The target is a DUF7053 domain-containing protein from Tulosesus angulatus.

Target sequence: MAILTSSRNFTYESHIKAPVQEVIAFLQDAPSLASQSPVFISIHIHPDTSTTEPYWHVITERVPIVGSIETSTRIRVRFLPTAEGVSCTVRASLGVRMQTDYVVEEKSEGESLLKESTTMKASVFLINFTYPIMRDAHKTIIDSIAARAVQSGGLKL

Starting minibinder: MSRRESREEREERMRRLFRRFFEARDEFLKAVEEALRRAPKDGGSDKEVKLIKFFVLIILLYVIAAL

Predicted structure:
């Protein structure tokens, strides 16, 4: 970990026009959740063994370089199912770390409130670069879930 | 229909996130350049500044955590 570490917090919430258990099940399906990121490429390490929970995934994401030239980077994410959603622990390169908790509340039959609480830790040199990108990406993920909920098929797995 | 709209929505969201990335990168490089021009007398050549910015760009590729 970097000697001089900084921390940032982010919260965001959105109404989701779907039953609470549908939203929770969607969040607990790691490929479904990860694919809501617009830069998602792939996820490895399937959760098919009941004896290895919690477990870590390696997720590959697009990173732009210049113009249309892109590369990819890998992050490690542990998805821990909870009663109300999922707790995600993220380890990225150069000591960037995140803890994201997704909590779903029932507002009425067919309507849920999806809440995110994220803490990001990174060196003081990197935090101003990586935090705004994370903030916008996470908002986009939640907005994508909200948009998907009203489409045909919705959030059903 | 929903497949086409979903793809276009995903691409637009990706382009917005890429714009945020380039904005953050540009602000970070401006801060690095300002720090370099205030510190070294002998290291003030434009070539040295460009090399350092290039290495900073490479490093920034590895710190993205969008999920």
């Amino acid at each position: 970990m970097a000697i001089l570490t900084s921390s940032r917090n982010f919260t965001y919430e959105s109404h989701i026009k779907a039953p609470v258990q549908e939203v929770i099940a969607f969040l607990q399906d790691a490929p479904s959740l990860a694919s809501q990121s617009p830069v998602f490429i792939s996820i490895h390490i399937h959760p098919d063994t009941s004896t290895t929970e919690p477990y870590w995934h390696v997720i590959t994401e697009r990173v732009p370089i210049v113009g249309s030239i892109e590369t990819s980077t890998r992050i490690r994410v542990r998805f821990l199912p909870t009663a109300e959603g999922v707790s995600c622990t993220v380890r990225a390169s150069l000591g960037v770390r995140m803890q994201t908790d997704y909590v779903v509340e029932e507002k009425s039959e067919g309507e849920s409130l999806l809440k995110e609480s994220t803490t990001m830790k990174a060196s003081v040199f990197l935090i101003n670069f990586t935090y705004p990108i994370m903030r916008d990406a996470h908002k986009t993920i939640i907005d994508s879930i909200a948009a998907r909920a009203v489409q045909s098929g919705g959030l059903k797995l | 229909m929903s497949r086409r709209e979903s793809r276009e929505e995903r691409e637009e969201r990706m382009r917005r996130l890429f714009r945020r990335f380039f904005e953050a990168r540009d602000e970070f490089l401006k801060a690095v350049e300002e720090a370099l021009r205030r510190a070294p007398k002998d290291g003030g050549s434009d070539k040295e500044v460009k090399l350092i910015k290039f290495f900073v760009l490479i490093i920034l590729l590895y710190v993205i955590a969008a999920l």

All structures and outcomes here are computed rather than measured, so read every effect on binding as a prediction.

## Mutant 1: L60M

L60M replaces a leucine in the binder's second helix that rests against the target's Phe129. The substitution is predicted to impair binding, and the starting design remains the best so far. The mutant has no reliable modelled pose, so we cannot say what the methionine touches. Both side chains are hydrophobic, but branched leucine may fit the aromatic ring better than a more flexible, unbranched chain.

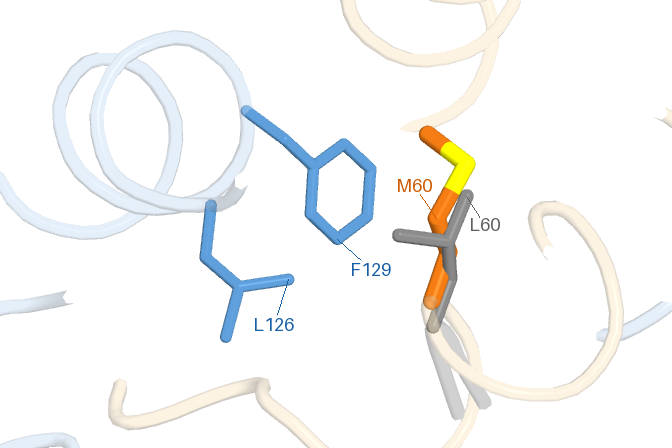
Close-up of L60M, with the old side chain in gray, the new one in orange and the target's Leu126 and Phe129 in blue. These views use one predicted model apiece and draw its polar contacts as dashes; the text goes by what most predictions agree on, which may be fewer bonds.

## Mutant 2: A65P

Ala65, in the binder's C-terminal tail, only grazes a group of target residues that includes Ile75, Val90, Ala92, Val96 and Met98. With A65P, predicted affinity is essentially unchanged, and alanine stays. The proline makes fuller contact with the target's Ala92, Val96 and Met98 and reaches Met120. Perhaps the constraint it places on the backbone offsets the extra packing.

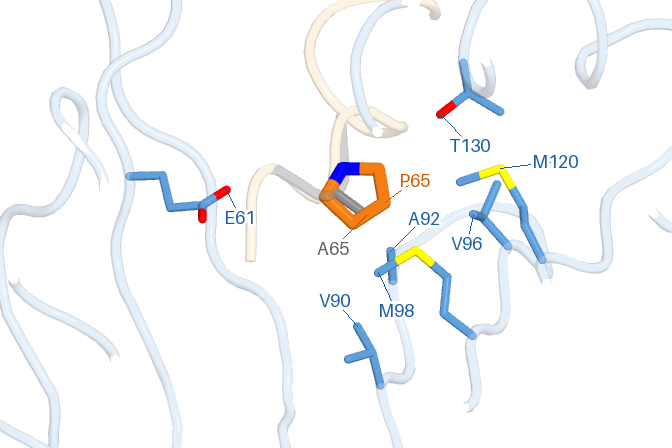
A65P among the target's Glu61, Val90, Ala92, Val96, Met98, Met120 and Thr130.

## Mutant 3: V63E

At the end of the second helix, V63E changes a binder valine that lies against the target's Leu94, Leu126 and Phe129 and makes a backbone hydrogen bond to Thr130. This mutant comes out behind in the prediction and is set aside. Its position on the target is uncertain, but the likely difficulty is that a carboxylate would have to shed water among nonpolar side chains that offer it no partner.

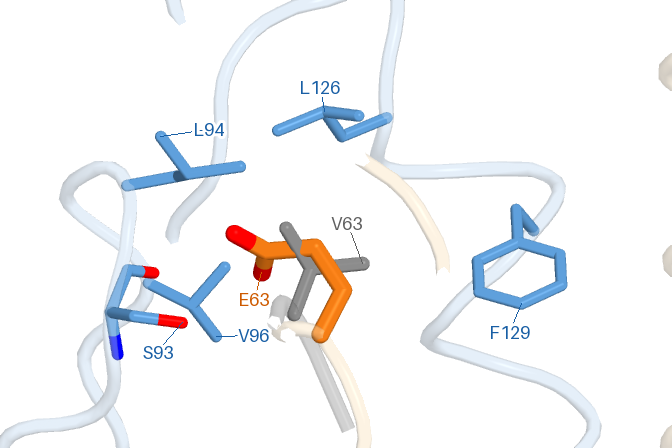
V63E beside the target's Ser93, Leu94, Val96, Leu126 and Phe129.

## Mutant 4: L67K

L67K alters the binder's C-terminal residue, whose side chain touches the target's Ala34 and Ile59 while its backbone hydrogen-bonds to Glu61 and His138. Predicted affinity falls sharply, so leucine is retained. No dependable pose emerges for the lysine mutant. Since the leucine side chain has nonpolar partners, the cost of burying a charged amino group is a plausible cause.

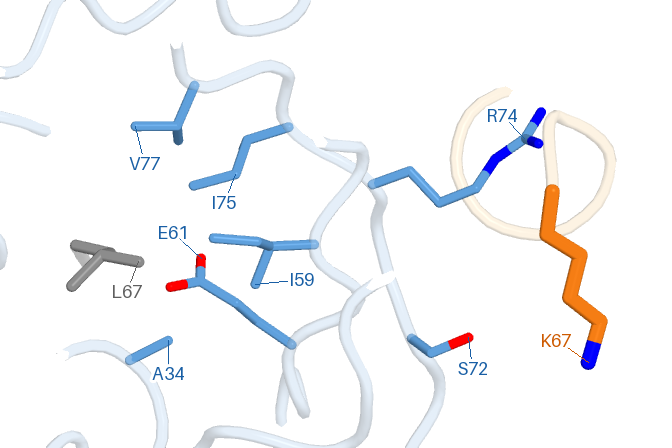
L67K laid onto the earlier design's pose, with target residues including Ala34, Ile59, Glu61 and Val77.

## Mutant 5: F18N

In the binder's first helix, Phe18 lies against the target's Val39, Pro64 and Glu70, and F18N trades its ring for a small amide. The mutant is predicted to bind worse and is not carried forward. Its contacts cannot be assigned with confidence. Asparagine is probably too short and too polar to cover the valine and proline as the ring does.

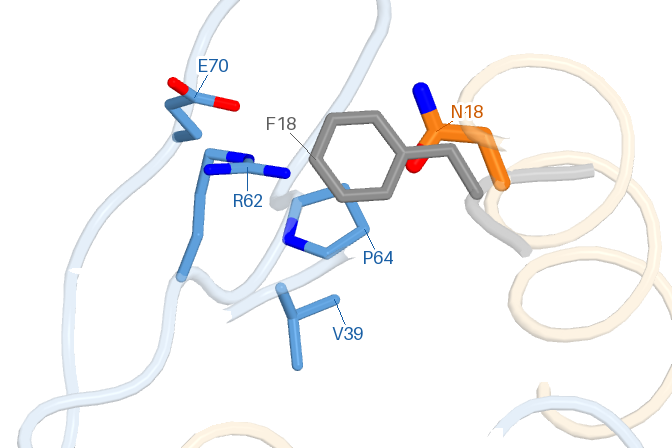
F18N with the target's Val39, Arg62, Pro64 and Glu70.

## Mutant 6: R20K

Arg20 of the binder's first helix forms a salt bridge with the target's Asp136, touches Pro132 and Ile133, and sits near the like charge of Arg135. R20K keeps the positive charge on a different side chain. Predicted affinity falls, and arginine stays. Without a trustworthy pose the reason is a guess, but charge alone seems insufficient: the reach and flat, hydrogen-bonding guanidinium group of arginine may matter for engaging the aspartate.

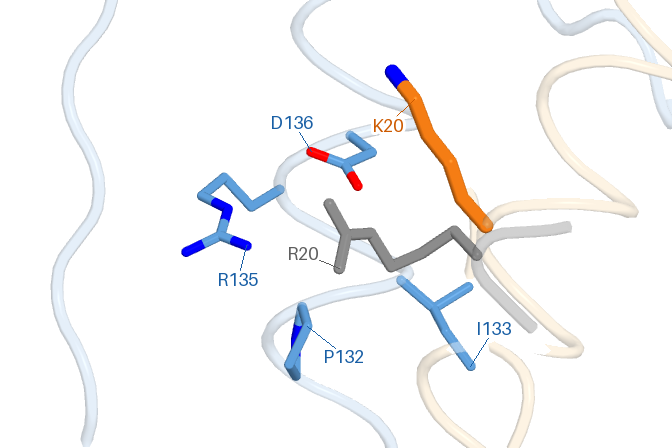
R20K next to the target's Pro132, Ile133, Arg135 and Asp136.

## Mutant 7: R20E

R20E reverses the charge at the same binder position, where arginine pairs with the target's Asp136 and lies close to its Arg135. The reversal is predicted to impair binding relative to the starting design, which remains the best so far. Again the model cannot place the mutant reliably. Any attraction to the target's Arg135 is probably outweighed by losing the salt bridge and setting one carboxylate beside another.

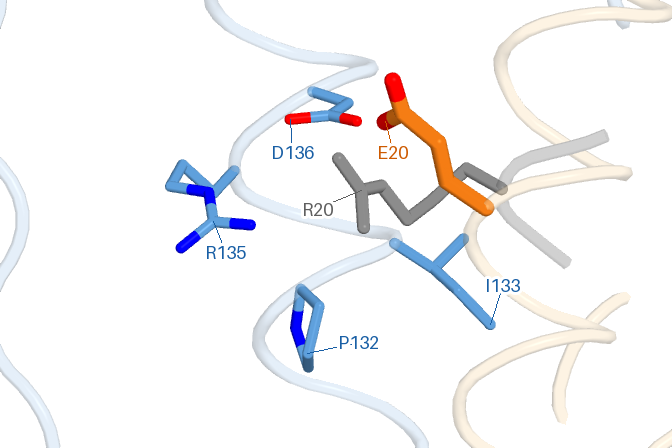
R20E laid onto the earlier design's pose, with the target's Pro132, Ile133, Arg135 and Asp136.

## Mutant 8: F21T

F21T puts threonine in place of a first-helix phenylalanine that spans the target's Pro64, on a strand, and Phe129 and Ile133, on a helix. The mutant comes out far behind in the prediction and is dropped. Its binding arrangement is unresolved. Threonine is presumably too small to bridge those two parts of the target, and its beta-branched shape is also less favorable in a helix.

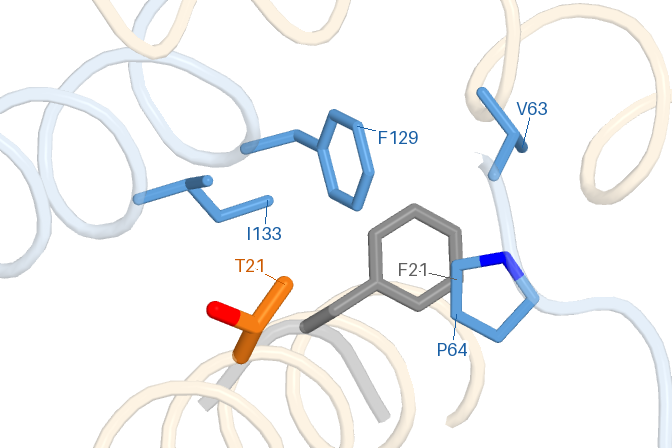
F21T with the target's Val63, Pro64, Phe129 and Ile133.

## Mutant 9: A24K

About a turn further along the binder's first helix, Ala24 touches the target's Phe129 and Ile133, and A24K gives it a long, charged side chain. This substitution is predicted to improve binding, making the mutant the best design so far. Lys24 keeps the alanine's partners and adds the target's Pro132. No salt bridge appears, so the gain likely comes from lysine's hydrocarbon stem lying along the target helix, while its charged tip could stay in water.

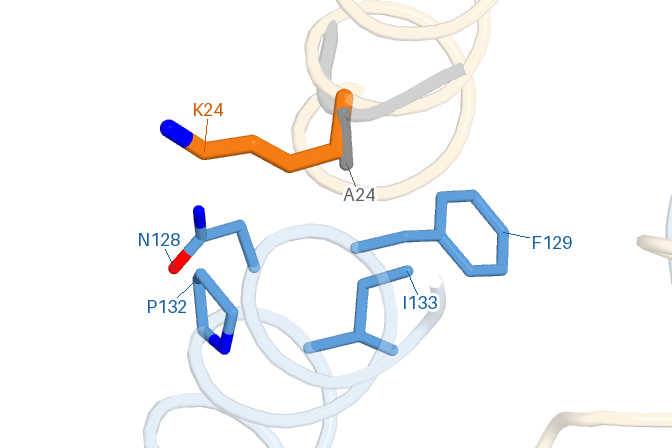
A24K beside the target's Asn128, Phe129, Pro132 and Ile133.

## Mutant 10: K24Y

K24Y exchanges that new lysine, with its contacts to the target's Phe129, Pro132 and Ile133, for an aromatic residue. The mutant is predicted to bind worse than the A24K design, so Lys24 is kept. There is no secure pose from which to read the tyrosine's contacts. A broad, rigid ring may fit poorly in a space that accepts either a small alanine or a slender, flexible lysine.

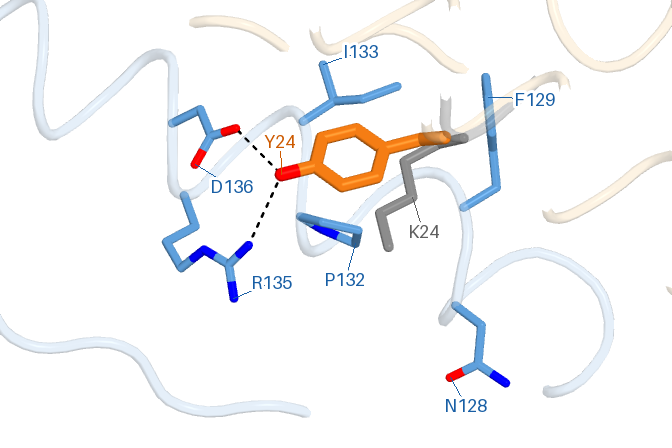
K24Y with the target's Asn128, Phe129, Pro132, Ile133, Arg135 and Asp136.

## Mutant 11: L67F

L67F returns to the binder's terminal leucine, which touches the target's Ala34 and Ile59 and makes backbone hydrogen bonds to Glu61 and His138. Predicted affinity rises, and L67F joins A24K in the best design so far.

Phe67 preserves those interactions and also reaches the target's Leu33, Val77, Phe79, Cys88 and Ile141. Nearby, the binder's Ala66 gains a backbone hydrogen bond to the target's His138, while the binder's Ala65 loses contact with the target's Met98. The ring appears to fill a hydrophobic pocket that leucine only partly occupies, which would also explain the poor result with lysine.

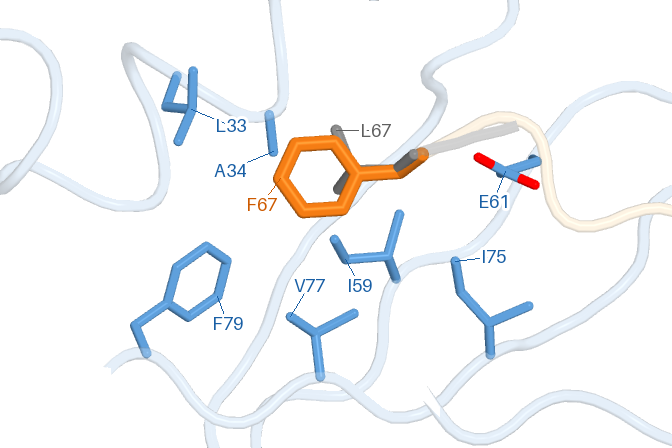
L67F among the target's Leu33, Ala34, Ile59, Glu61, Ile75, Val77 and Phe79.

## Mutant 12: F21Y

F21Y adds a hydroxyl to the binder's Phe21, which in the current design contacts the target's Val63, Pro64, Phe129 and Ile133. The prediction puts this mutant about level with the best design so far, and phenylalanine stays. Tyr21 loses the target's Val63 but keeps the other partners, and the binder's own Val63 no longer packs against the target's Thr130. Taken with F21T, this suggests that the aromatic ring is what matters and that the hydroxyl is simply tolerated.

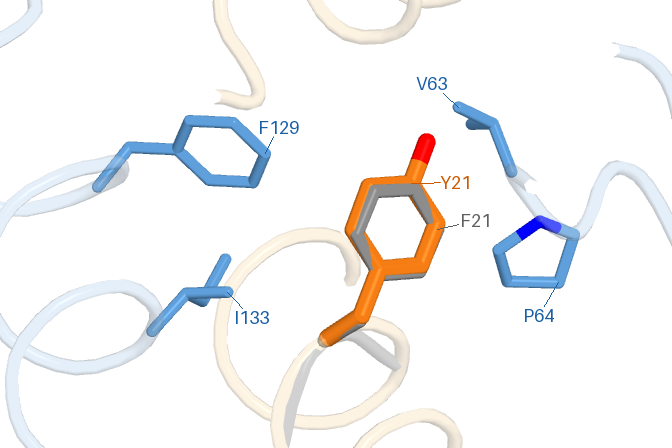
F21Y with the target's Val63, Pro64, Phe129 and Ile133.

## Mutant 13: R3S

R3S shortens an arginine near the start of the binder's first helix that has no persistent contact with the target. Predicted binding hardly moves, and the substitution is not adopted. Serine has no lasting partner on the target either, consistent with a position outside the interface.

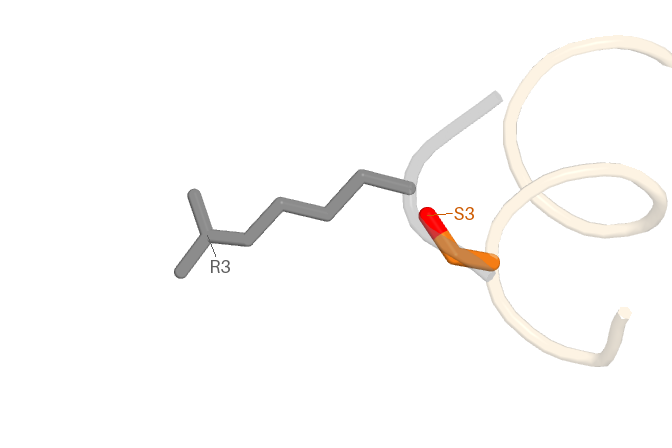
Close-up of R3S, with no target residue near enough to be drawn.

## Mutant 14: M1N

M1N changes the binder's N-terminal methionine, a loop residue that makes no consistent contact with the target. The mutant is predicted to bind much worse, so Met1 remains. Asparagine makes no consistent contact either, and the contacts therefore do not explain this large drop.

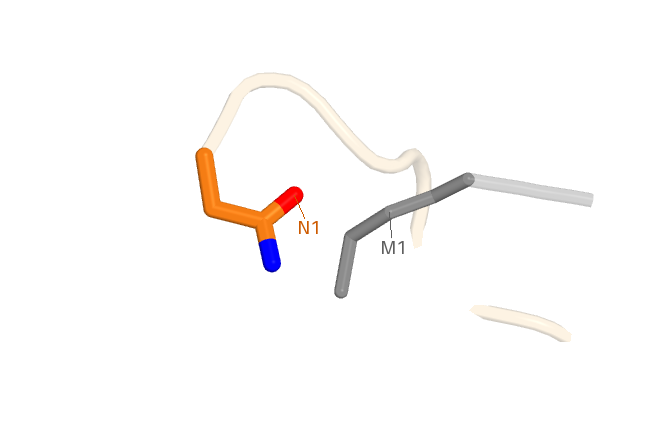
M1N with the old binder laid onto the new pose and no target residue near enough to be drawn.

## Mutant 15: A66F

In the binder's tail, Ala66 meets the target through backbone hydrogen bonds to Glu61 and His138, and A66F adds a ring at this position. The mutant comes out ahead in the prediction and becomes the best design so far, retaining A24K and L67F.

Phe66 lies against the target's Val39, Glu61, Ile133 and Ala137, keeping the backbone bond to Glu61 but giving up the one to His138. Other contacts shift as well. The binder's Leu17 picks up the target's Pro38, and its Tyr62 regains a backbone hydrogen bond to the target's Ser93, seen in the starting design. The target's Val63 now touches the binder's Ile64 instead of Leu61, and the binder's Val63 loses both its packing and its hydrogen bond with the target's Thr130. The nonpolar surface covered by the new ring probably outweighs these losses, though the rearrangement may also contribute.

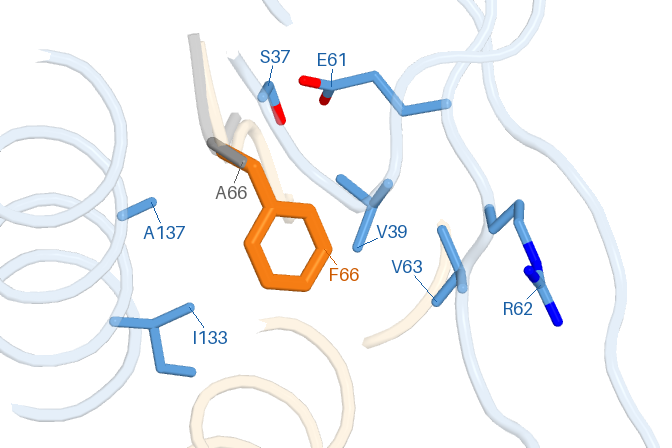
A66F among the target's Ser37, Val39, Glu61, Arg62, Val63, Ile133 and Ala137.

## Mutant 16: R3S

R3S is now made in the design carrying Phe66, where the binder's Arg3 still has no stable partner on the target. Predicted affinity stays about the same, and arginine is retained. Ser3 forms no stable contact, so on both backgrounds the choice between these residues seems to matter little.

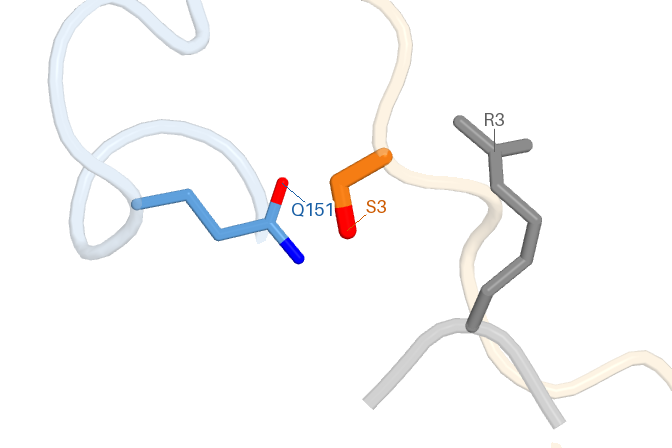
R3S with the old binder laid onto the new pose, showing the target's Gln151.

## What the target wants from a binder

The best design overall carries A24K, A66F and L67F. It is predicted to bind far better than the starting design, and its interface is modelled with confidence.

Final sequence: MSRRESREEREERMRRLFRRFFEKRDEFLKAVEEALRRAPKDGGSDKEVKLIKFFVLIILLYVIAFF

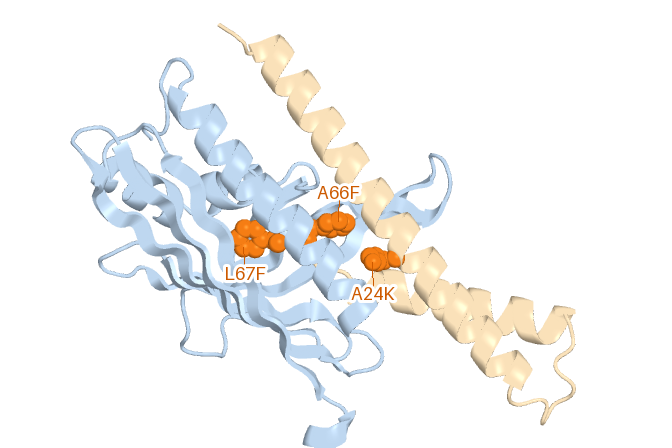
The whole final complex, with the target in pale blue, the binder in pale orange and the side chains from A24K, A66F and L67F as orange spheres.

The predictions favor a binder whose tail ends in large hydrophobic side chains. Phenylalanine at position 67 suits the target pocket lined by Leu33, Ile59, Val77, Phe79 and Ile141, and phenylalanine at 66 covers the target's Val39, Ile133 and Ala137. The tail's backbone supplies hydrogen bonds to the target's Glu61 and His138. Just upstream, the binder's Leu60 and Val63 are favored against the target's Phe129, while proline at binder position 65 adds packing without a predicted gain.

Along the binder's first helix, the predictions favor phenylalanine at 18 and an aromatic ring, phenylalanine or tyrosine, at 21, both beside the target's Pro64. Position 20 does best with arginine, paired with the target's Asp136, and position 24 with lysine, lying along the target's Phe129, Pro132 and Ile133.

They argue against glutamate at binder position 63 or lysine at 67, where charge meets nonpolar surface, and against small polar residues at 18 or 21. Tyrosine at 24 and charge reversal at 20 are also disfavored, as are the seemingly conservative R20K and L60M. Asparagine at position 1 carries a large predicted penalty too, although the contacts offer no reason for it.